Side chain replacements in a minibinder against a DUF3574 protein

The target was a DUF3574 domain-containing protein from Bacillota, and the sequence used may represent a single domain of it. Its binding site was mostly helical, with a patch of nonpolar side chains alongside polar and charged ones.

Target sequence: MAYTGWLRERKRGKRSMYETKIYVGLNDSETMTQHFSTEKYVSILKNVCYSYHVAFSFSVVQGGYFHEDGQYTQENTLVLILIDTDKDIVNEIAKDLCVFFHQESVLITEDEIRAYYVNERL

The starting binder, 91 residues in three helices: NPALDPVIKDQKEVIKKLWDLLMKLLELSGDTHGELIQMLLRTLRIWRRTKMLAARGGSKEDGEEIAALIKEFYELAAELKRRIQEALAAV

The two are predicted to dock like this:
């Protein structure tokens, strides 16, 4: 069986897979500052994901942007990465993060992906 | 159902207060308090469900579920507040 034939058969018989990223800033939406250590926000992120029993990974990134008056603001951001996660669950996670991180909104990006696992027998 | 608007608004304010208390605890404590975070998440989910049922307008069954959810919310919130305050006192 050819490798290319295997890929076509999977696509014919299977739904699309998505990689979802949720970007949540750590600056409070009212004060525009970070009120707690990044470690505490990571703990909250993990507990949200644990409650939904989803596989996840995350990264801490730094963002920066200029205000209209030319002032620069830097903000720590958590990027939550979810593979093949139900859209309803993604939406609920995003809502929980809005509340806990005191954000007006969080950014969600979706990318259609091709993914497969590699394993080795003993 | 507009008769539920005051309760739903009060629940939101209770969640905000509990969140503030929990975050203060997390800042002062070396423990992650995962169980307390899970309790707060449950209050948030009850609030969402209550809002959805109230907006849908409804059946007698919906009214019975709403009453049960409201009772569960305030019982859970009171217990969560008590546990956070006990943990804060122990810091």
């Amino acid at each position: 069986m050819a490798y290319t034939g295997w890929l076509r058969e999977r696509k014919r018989g299977k739904r699309s897979m998505y990689e979802t990223k949720i970007y949540v800033g750590l600056n409070d939406s009212e004060t525009m500052t970070q009120h707690f250590s990044t470690e505490k926000y990571v703990s909250i992120l993990k507990n949200v994901c644990y409650s939904y029993h989803v596989a996840f990974s995350f990264s801490v990134v730094q963002g920066g942007y200029f205000h209209e008056d030319g002032q620069y603001t830097q903000e720590n951001t958590l990027v939550l990465i979810l593979i093949d996660t139900d859209k309803d669950i993604v939406n609920e996670i995003a809502k929980d993060l809005c509340v806990f991180f005191h954000q007006e909104s969080v950014l969600i990006t979706e990318d259609e992906i091709r993914a497969y696992y590699v394993n080795e027998r003993l | 159902n507009p008769a539920l608007d005051p309760v739903i608004k009060d629940q939101k304010e209770v969640i905000k207060k509990l969140w503030d208390l929990l975050m203060k605890l997390l800042e002062l404590s070396g423990d992650t308090h995962g169980e307390l975070i899970q309790m707060l998440l449950r209050t948030l989910r009850i609030w969402r469900r209550t809002k959805m049922l109230a907006a849908r307008g409804g059946s007698k069954e919906d009214g019975e579920e709403i009453a049960a959810l409201i009772k569960e919310f305030y019982e859970l919130a009171a217990e969560l507040k008590r546990r956070i305050q006990e943990a804060l006192a122990a810091v």

Every structure here was computed, and every verdict on binding was a prediction drawn from a modeled interface, with nothing measured.

In the starting model, the binder's first helix lay against target Phe36, Lys40, Ile44 and Phe100. Its second helix reached across two stretches of the target, Ile44 to Tyr52 and Glu92 to Phe100. A script chose the replacements, making each variant from the best design so far, called the working design.

The first variant changed binder Lys17 to Glu and was predicted to be neutral. Neither side chain at this first-helix position kept in contact with the target, which probably explains why reversing the charge mattered so little. The starting sequence remained the working design.

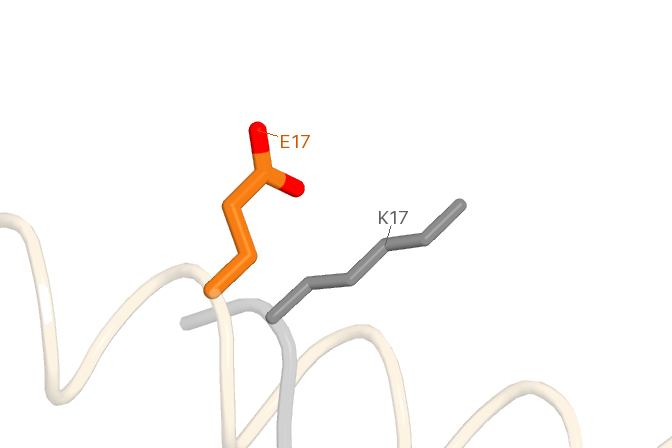
Binder Lys17 to Glu, with the old side chain gray and the new one orange; target residues, blue in close-ups, were too distant to draw here. These views use one predicted model apiece and draw its polar contacts as dashes; the text follows the consensus of the predictions, so the two can differ.

Changing binder Glu27 to Ser, near the end of the first helix, was predicted to strengthen binding. Both residues rested against target Phe36, while binder Trp19 lost its contact with that ring. A small, uncharged side chain may have suited the aromatic surface better than a carboxylate, which is costly to shield from water. Ser27 was carried forward.

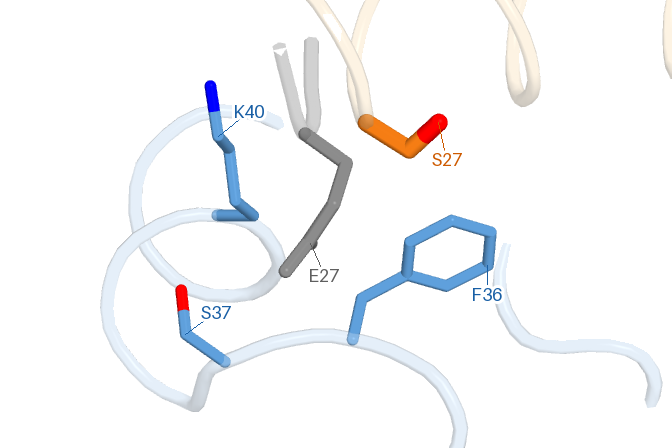
Binder Glu27 to Ser, beside target Phe36, Ser37 and Lys40.

A variant combining binder Leu26 to Lys, Thr32 to Val and Leu41 to Phe was a far poorer predicted binder. Beforehand, Leu26 had touched target Ile44 and made a backbone hydrogen bond to target Lys40, while Thr32, in a loop, had only grazed target Ser43. Leu41, on the second helix, had sat against target Val48, Asp96 and Phe100.

The variant could not be placed reliably on the target, so there were no new contacts to interpret. Crowding by the phenylalanine or a charge beside nonpolar surface could have been responsible, but the effects could not be separated. None of the three was kept.

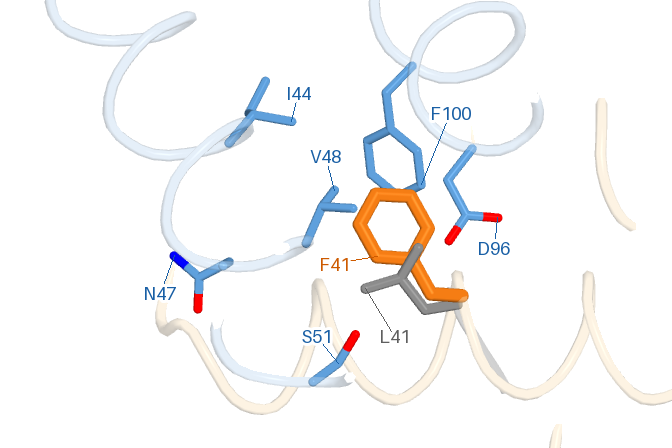
Binder Leu41 to Phe, overlaid on the earlier design's pose, among target Ile44, Asn47, Val48, Ser51, Asp96 and Phe100.

Binder Trp19 to Tyr, Glu86 to Lys and Ala89 to Glu were together predicted to be beneficial. On the first helix, Trp19 had leaned on target Phe100 and His102 and hydrogen bonded to the backbone of target Val99 and Phe100. The smaller tyrosine lay against Val99 and Phe100 and kept the bond to the latter. Binder Met23 gained contact with target Phe100, and both it and binder Leu26 left target Ile44.

Positions 86 and 89, on the binder's third helix, had no lasting target contact before or after. That made Tyr19 the most obvious candidate for the gain, although the distant charges may have contributed. All three entered the working design.

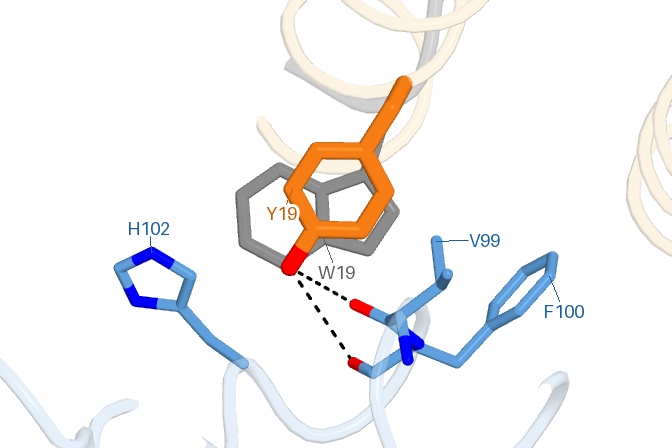
Binder Trp19 to Tyr, with target Val99, Phe100 and His102.

The replacement of binder Ser27 to Ile was predicted to weaken binding. Isoleucine touched target Phe36 just as serine had, so the contacts did not explain the difference. Its bulky branch close to the backbone may have fitted awkwardly there. Ser27 stayed.

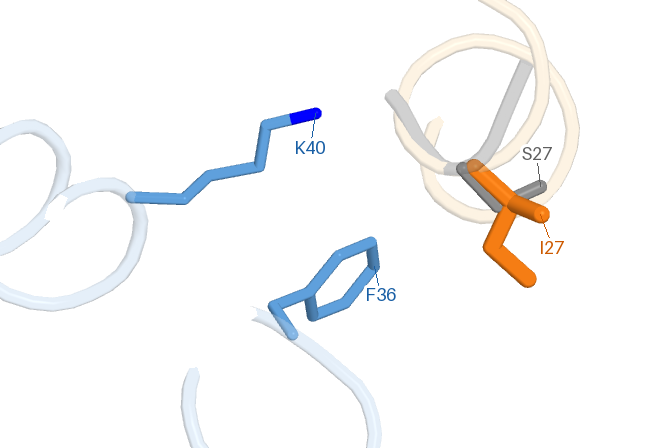
Binder Ser27 to Ile, next to target Phe36 and Lys40.

On the second helix, binder Arg48 to Ser was predicted to be strongly deleterious. Arginine had formed salt bridges with target Glu92 and Asp96 and lain along target Lys95, whereas serine made no persistent contact. The likely cost was the loss of a long, positive side chain able to reach both acids. New contacts from binder Thr32 to target Ser43 and from binder Ile37 to target Ile44 did not compensate, and Arg48 was retained.

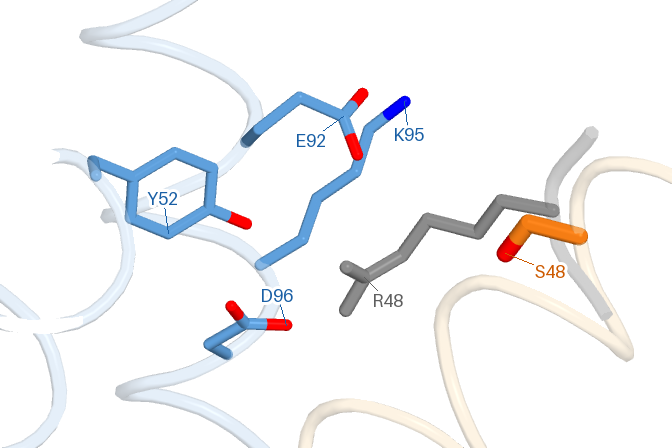
Binder Arg48 to Ser, with target Tyr52, Glu92, Lys95 and Asp96.

Changing binder Leu41 to Ala gave a far better predicted binder. Leucine had met target Val48, Asp96 and Phe100, and alanine reached only Phe100. Elsewhere, binder Leu26 gained target Phe36 and Ile44, and binder Ile37 also gained Ile44. Binder Tyr19 lost its hydrogen bond to the target backbone, while binder Met23 and Ser27 drew away from target Phe100 and Phe36, respectively.

One reading is that leucine had been too large for this spot, and that a helix-friendly methyl group let the surrounding residues settle onto the target. A side chain can touch a great deal and still be in the way. Ala41 joined the working design.

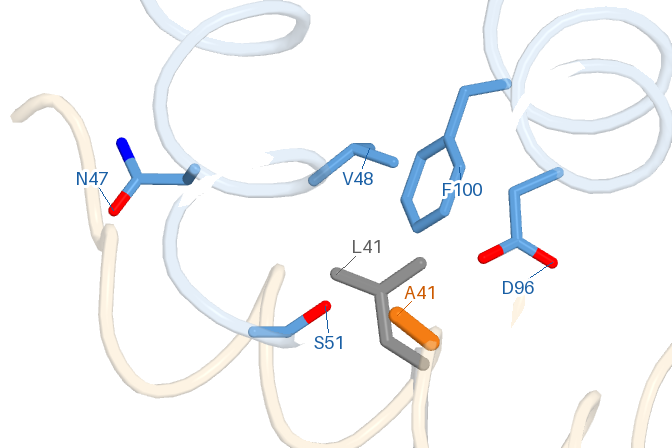
Binder Leu41 to Ala, facing target Asn47, Val48, Ser51, Asp96 and Phe100.

Three first-helix replacements, binder Met23 to Tyr, Leu26 to Gln and Ser27 to Gln, left predicted binding about the same. All three new residues touched target Phe36. Tyr23 added a hydrogen bond to target His35, and Gln26 added one to target Lys40 but gave up target Ile44. Contacts from binder Tyr19 to target Phe100 and from binder Leu44 to target Asp96 also disappeared. The polar gains may simply have balanced the lost packing, and the variant was set aside.

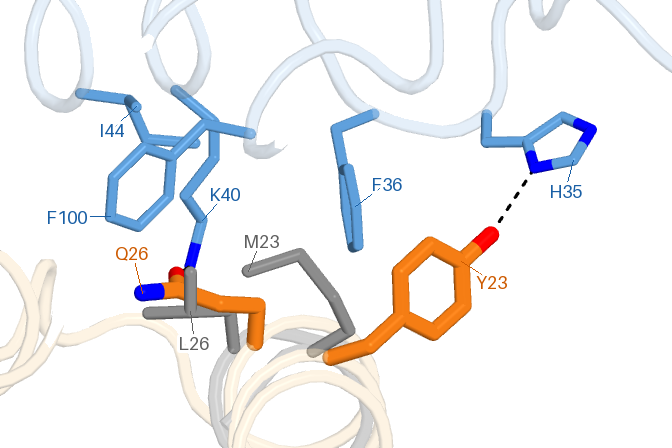
Binder Leu26 to Gln and Met23 to Tyr, with target His35, Phe36, Lys40, Ile44 and Phe100.

On its own, binder Leu26 to Phe was predicted to be neutral. The ring covered target Phe36 and Ile44, as leucine had, and also rested on target Lys40. The backbone hydrogen bond to that lysine passed from binder position 26 to binder Asp31. There seemed to be room for a larger nonpolar group but no reward for it, so Leu26 remained.

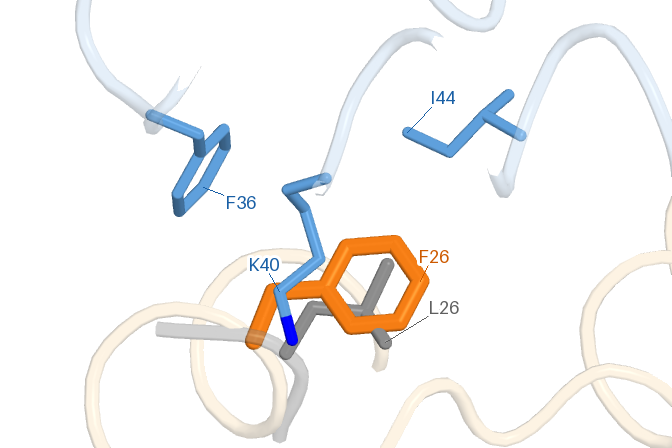
Binder Leu26 to Phe, against target Phe36, Lys40 and Ile44.

Combining binder Tyr19 to Ile, Met23 to Trp and Ile37 to Met was predicted to weaken binding greatly. Ile19 kept target Val99, and Met37, on the second helix, kept target Ile44 and Asn47, but both positions lost target Phe100. Where methionine had touched only target Phe36, Trp23 also reached target His35 and His102, hydrogen bonding to His35.

Binder Thr32 gained a hydrogen bond to target Ser43, while binder Leu26 and Leu44 lost target Ile44 and Asp96, respectively. Poorer coverage of the nonpolar patch was a plausible cause, though no single replacement could be blamed. The working design was unchanged.

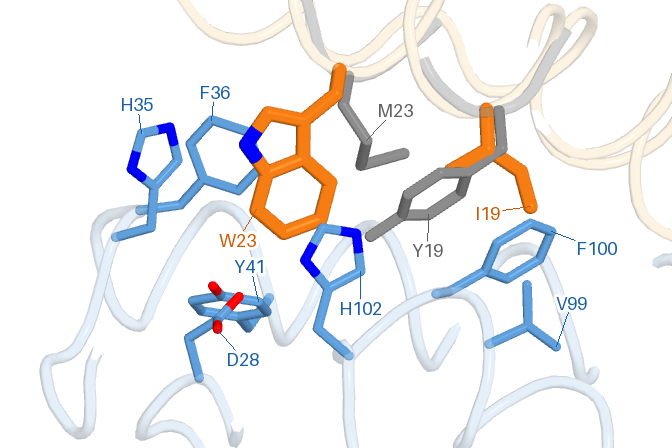
Binder Met23 to Trp and Tyr19 to Ile, with target residues including His35, Phe36, Val99, Phe100 and His102.

A second-helix variant with binder Gln38 to Arg, Leu40 to Phe and Arg45 to Leu was neither a better nor a poorer predicted binder. Arg38 preserved glutamine's hydrogen bond to target Asn47 and its contact with target Ser51, and extended to target Tyr50. Phe40 touched target Val99 as well as Phe100. Leu45 traded arginine's hydrogen bonds to target Ser51 and contact with target Tyr52 for a contact with target Glu92.

Target Phe100 gained binder Met23 but lost binder Tyr19 and Ala41, and binder Arg48 came near the like charge of target Lys95. Gains and losses may have canceled, and nothing was carried forward.

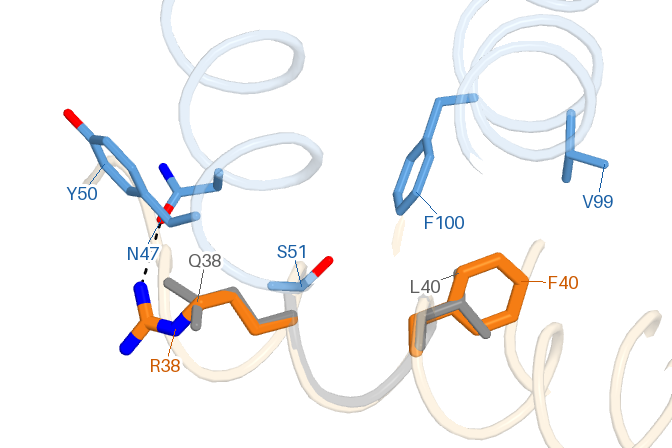
Binder Gln38 to Arg and Leu40 to Phe, with target Asn47, Tyr50, Ser51, Val99 and Phe100.

Binder Tyr19 to Gln, Ser27 to Ala and Leu40 to Ile were jointly predicted to be neutral. Gln19 still lay on target Val99 and Phe100, and Ile40 still met Phe100, although binder Ala41 no longer did. Ala27 rested on target Phe36, which serine had only brushed. In this combination, at least, binder position 19 did not need a ring to cover its patch. The working design stood.

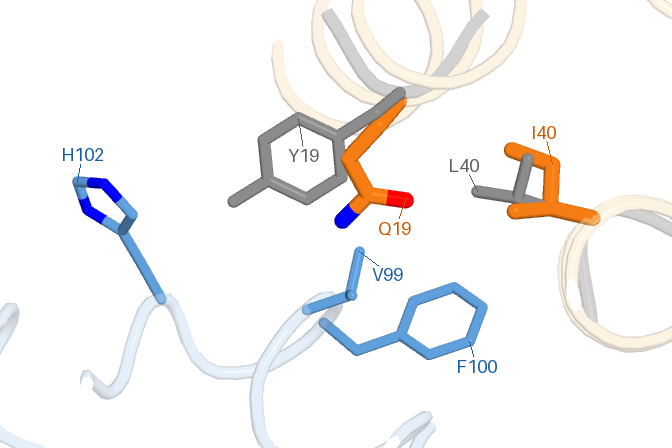
Binder Tyr19 to Gln and Leu40 to Ile, near target Val99, Phe100 and His102.

With binder Leu44 to Met, on the second helix, predicted binding was essentially unchanged. Methionine kept leucine's contacts with target Asp96 and Val99 and added target Phe100. That ring also gained binder Met23 but lost binder Ala41 and Tyr19, and the tyrosine formed a hydrogen bond to the backbone of target Val99. The packing appeared to have been redistributed without improving, and Leu44 was kept.

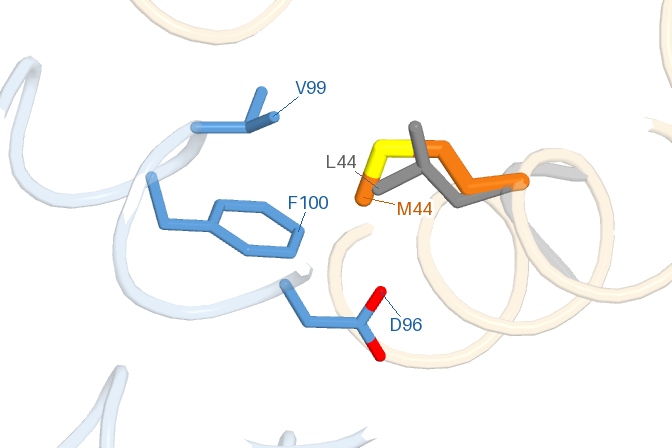
Binder Leu44 to Met, beside target Asp96, Val99 and Phe100.

At the same position, binder Leu44 to Tyr gave a far poorer predicted binder. Tyrosine held on to target Val99 and gained target Phe100 but lost target Asp96. That loss alone was an unlikely explanation, since an earlier neutral variant had shared it. The hydroxyl may instead have been confined without a good hydrogen bond partner. The replacement was dropped.

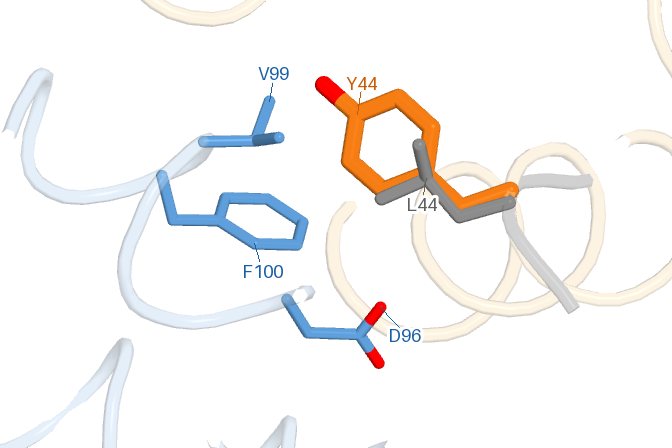
Binder Leu44 to Tyr, beside target Asp96, Val99 and Phe100.

The next variant carried binder Asn1 to Met, Leu40 to Phe and Ala55 to Glu, and was predicted to be neutral. Position 1, at the start of the chain, and position 55, on the second helix, had no stable target contact in either form. Phe40 again added target Val99 to its contact with target Phe100, which binder Met23 also reached. The extra coverage brought no evident advantage, and the variant was not adopted.

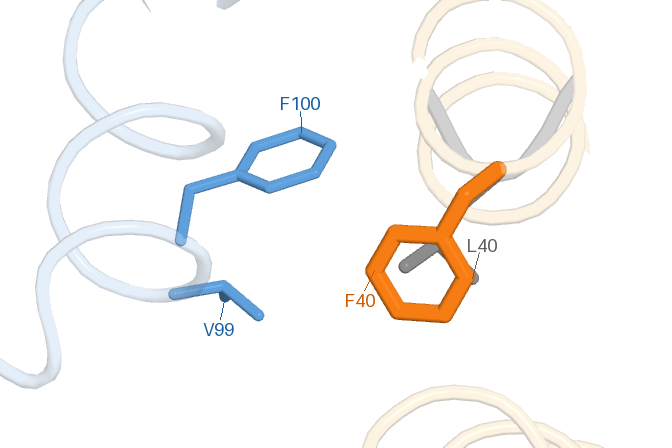
Binder Leu40 to Phe, with target Val99 and Phe100.

Binder Glu13 to Lys, Gly34 to Ser and Leu40 to Phe produced a comparable predicted binder. Position 13, on the first helix, stayed clear of the target. On the second helix, glycine had scarcely reached target Asn47, and serine hydrogen bonded to it, while Phe40 once more spanned target Val99 and Phe100. A new hydrogen bond often just replaces one with water, which may have applied here. The working design did not change.

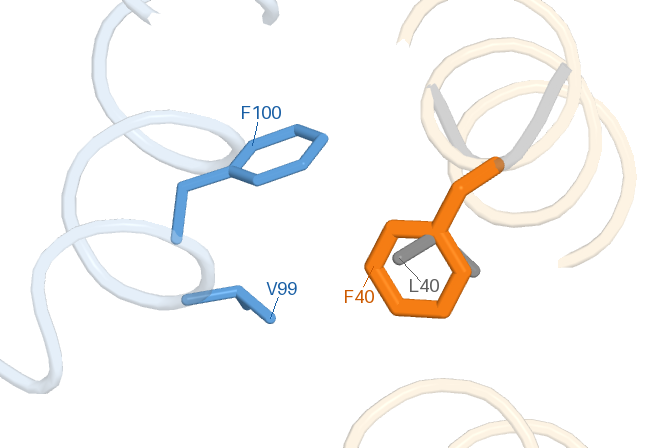
Binder Leu40 to Phe in this variant, next to target Val99 and Phe100.

Changing binder Arg45 to Phe was predicted to neither strengthen nor weaken binding. The hydrogen bonds to target Ser51 and the contact with target Tyr52 gave way to packing against target Glu92. Binder Tyr19 exchanged its contact with target Phe100 for a hydrogen bond to the backbone of target Val99, and binder Leu44 lost target Asp96. Together with the earlier leucine at position 45, this suggested that the arginine's polar bonds were replaceable. With no gain from the change, Arg45 stayed.

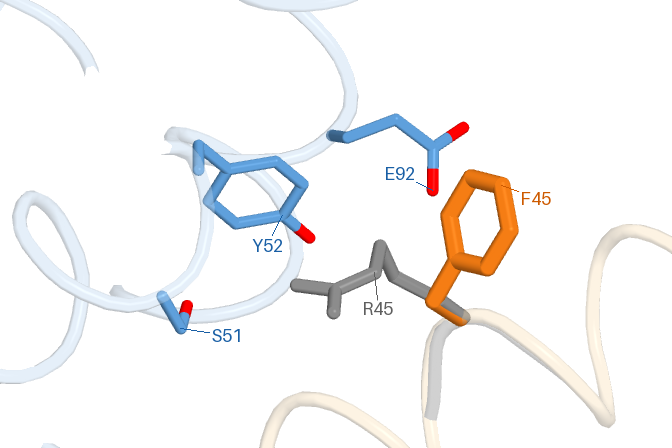
Binder Arg45 to Phe, with target Ser51, Tyr52 and Glu92.

The replacement of binder Leu44 to Phe was predicted to be neutral. Phenylalanine retained target Asp96 and Val99 and added target Phe100, which gained binder Met23 and lost binder Ala41. Binder Tyr19 bonded to the backbone of target Val99. Because phenylalanine differs from tyrosine only by a hydroxyl, the comparison pointed to that group, through its polarity or added length, as tyrosine's problem at position 44. Leu44 remained.

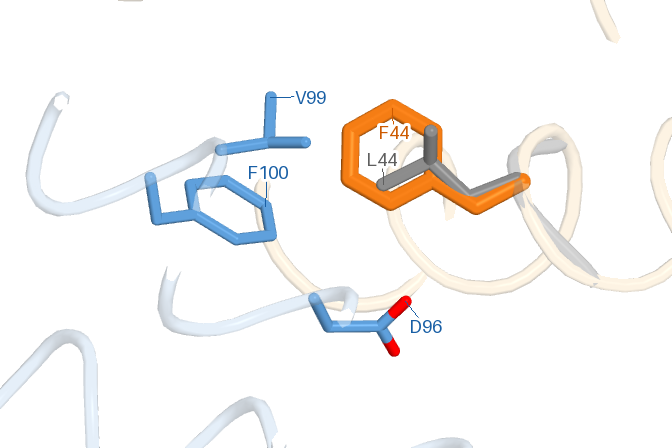
Binder Leu44 to Phe, beside target Asp96, Val99 and Phe100.

The best design in the series was therefore the one carrying Trp19 to Tyr, Glu27 to Ser, Leu41 to Ala, Glu86 to Lys and Ala89 to Glu. It was a far better predicted binder than the start, and its interface was modeled with confidence.

Its sequence: NPALDPVIKDQKEVIKKLYDLLMKLLSLSGDTHGELIQMLARTLRIWRRTKMLAARGGSKEDGEEIAALIKEFYELAAELKRRIQKALEAV

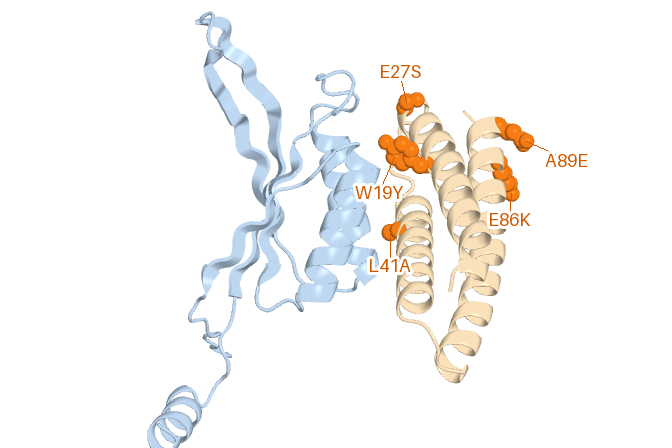
The whole final complex, with the target pale blue, the binder pale orange and the side chains that differ from the start as orange spheres.

The predictions favored a binder that covered the target's nonpolar patch without crowding it. Binder Tyr19, Ile37, Leu40, Ala41 and Leu44 gathered around target Val99 and Phe100, while binder Met23 and Leu26 covered target Phe36, and Leu26 and Ile37 shared target Ile44. The clearest preferences in the binder were a small residue, alanine, at 41 and a long positive one, arginine, at 48 to pair with target Glu92 and Asp96. Binder position 44 accepted nonpolar leucine, methionine or phenylalanine. At 27, serine was favored over glutamate and isoleucine, with alanine and glutamine tolerated in combinations.

Binder Gln38 and Arg45 supplied hydrogen bonds to target Asn47 and Ser51, but both positions accepted other side chains, and extra bulk at binder 26 or 40 brought no predicted gain. The predictions argued against shortening binder Arg48 to serine, placing tyrosine at 44 or filling 41 with a large side chain. More tentatively, they also disfavored changes that pulled binder positions 19 and 37 away from target Phe100 together.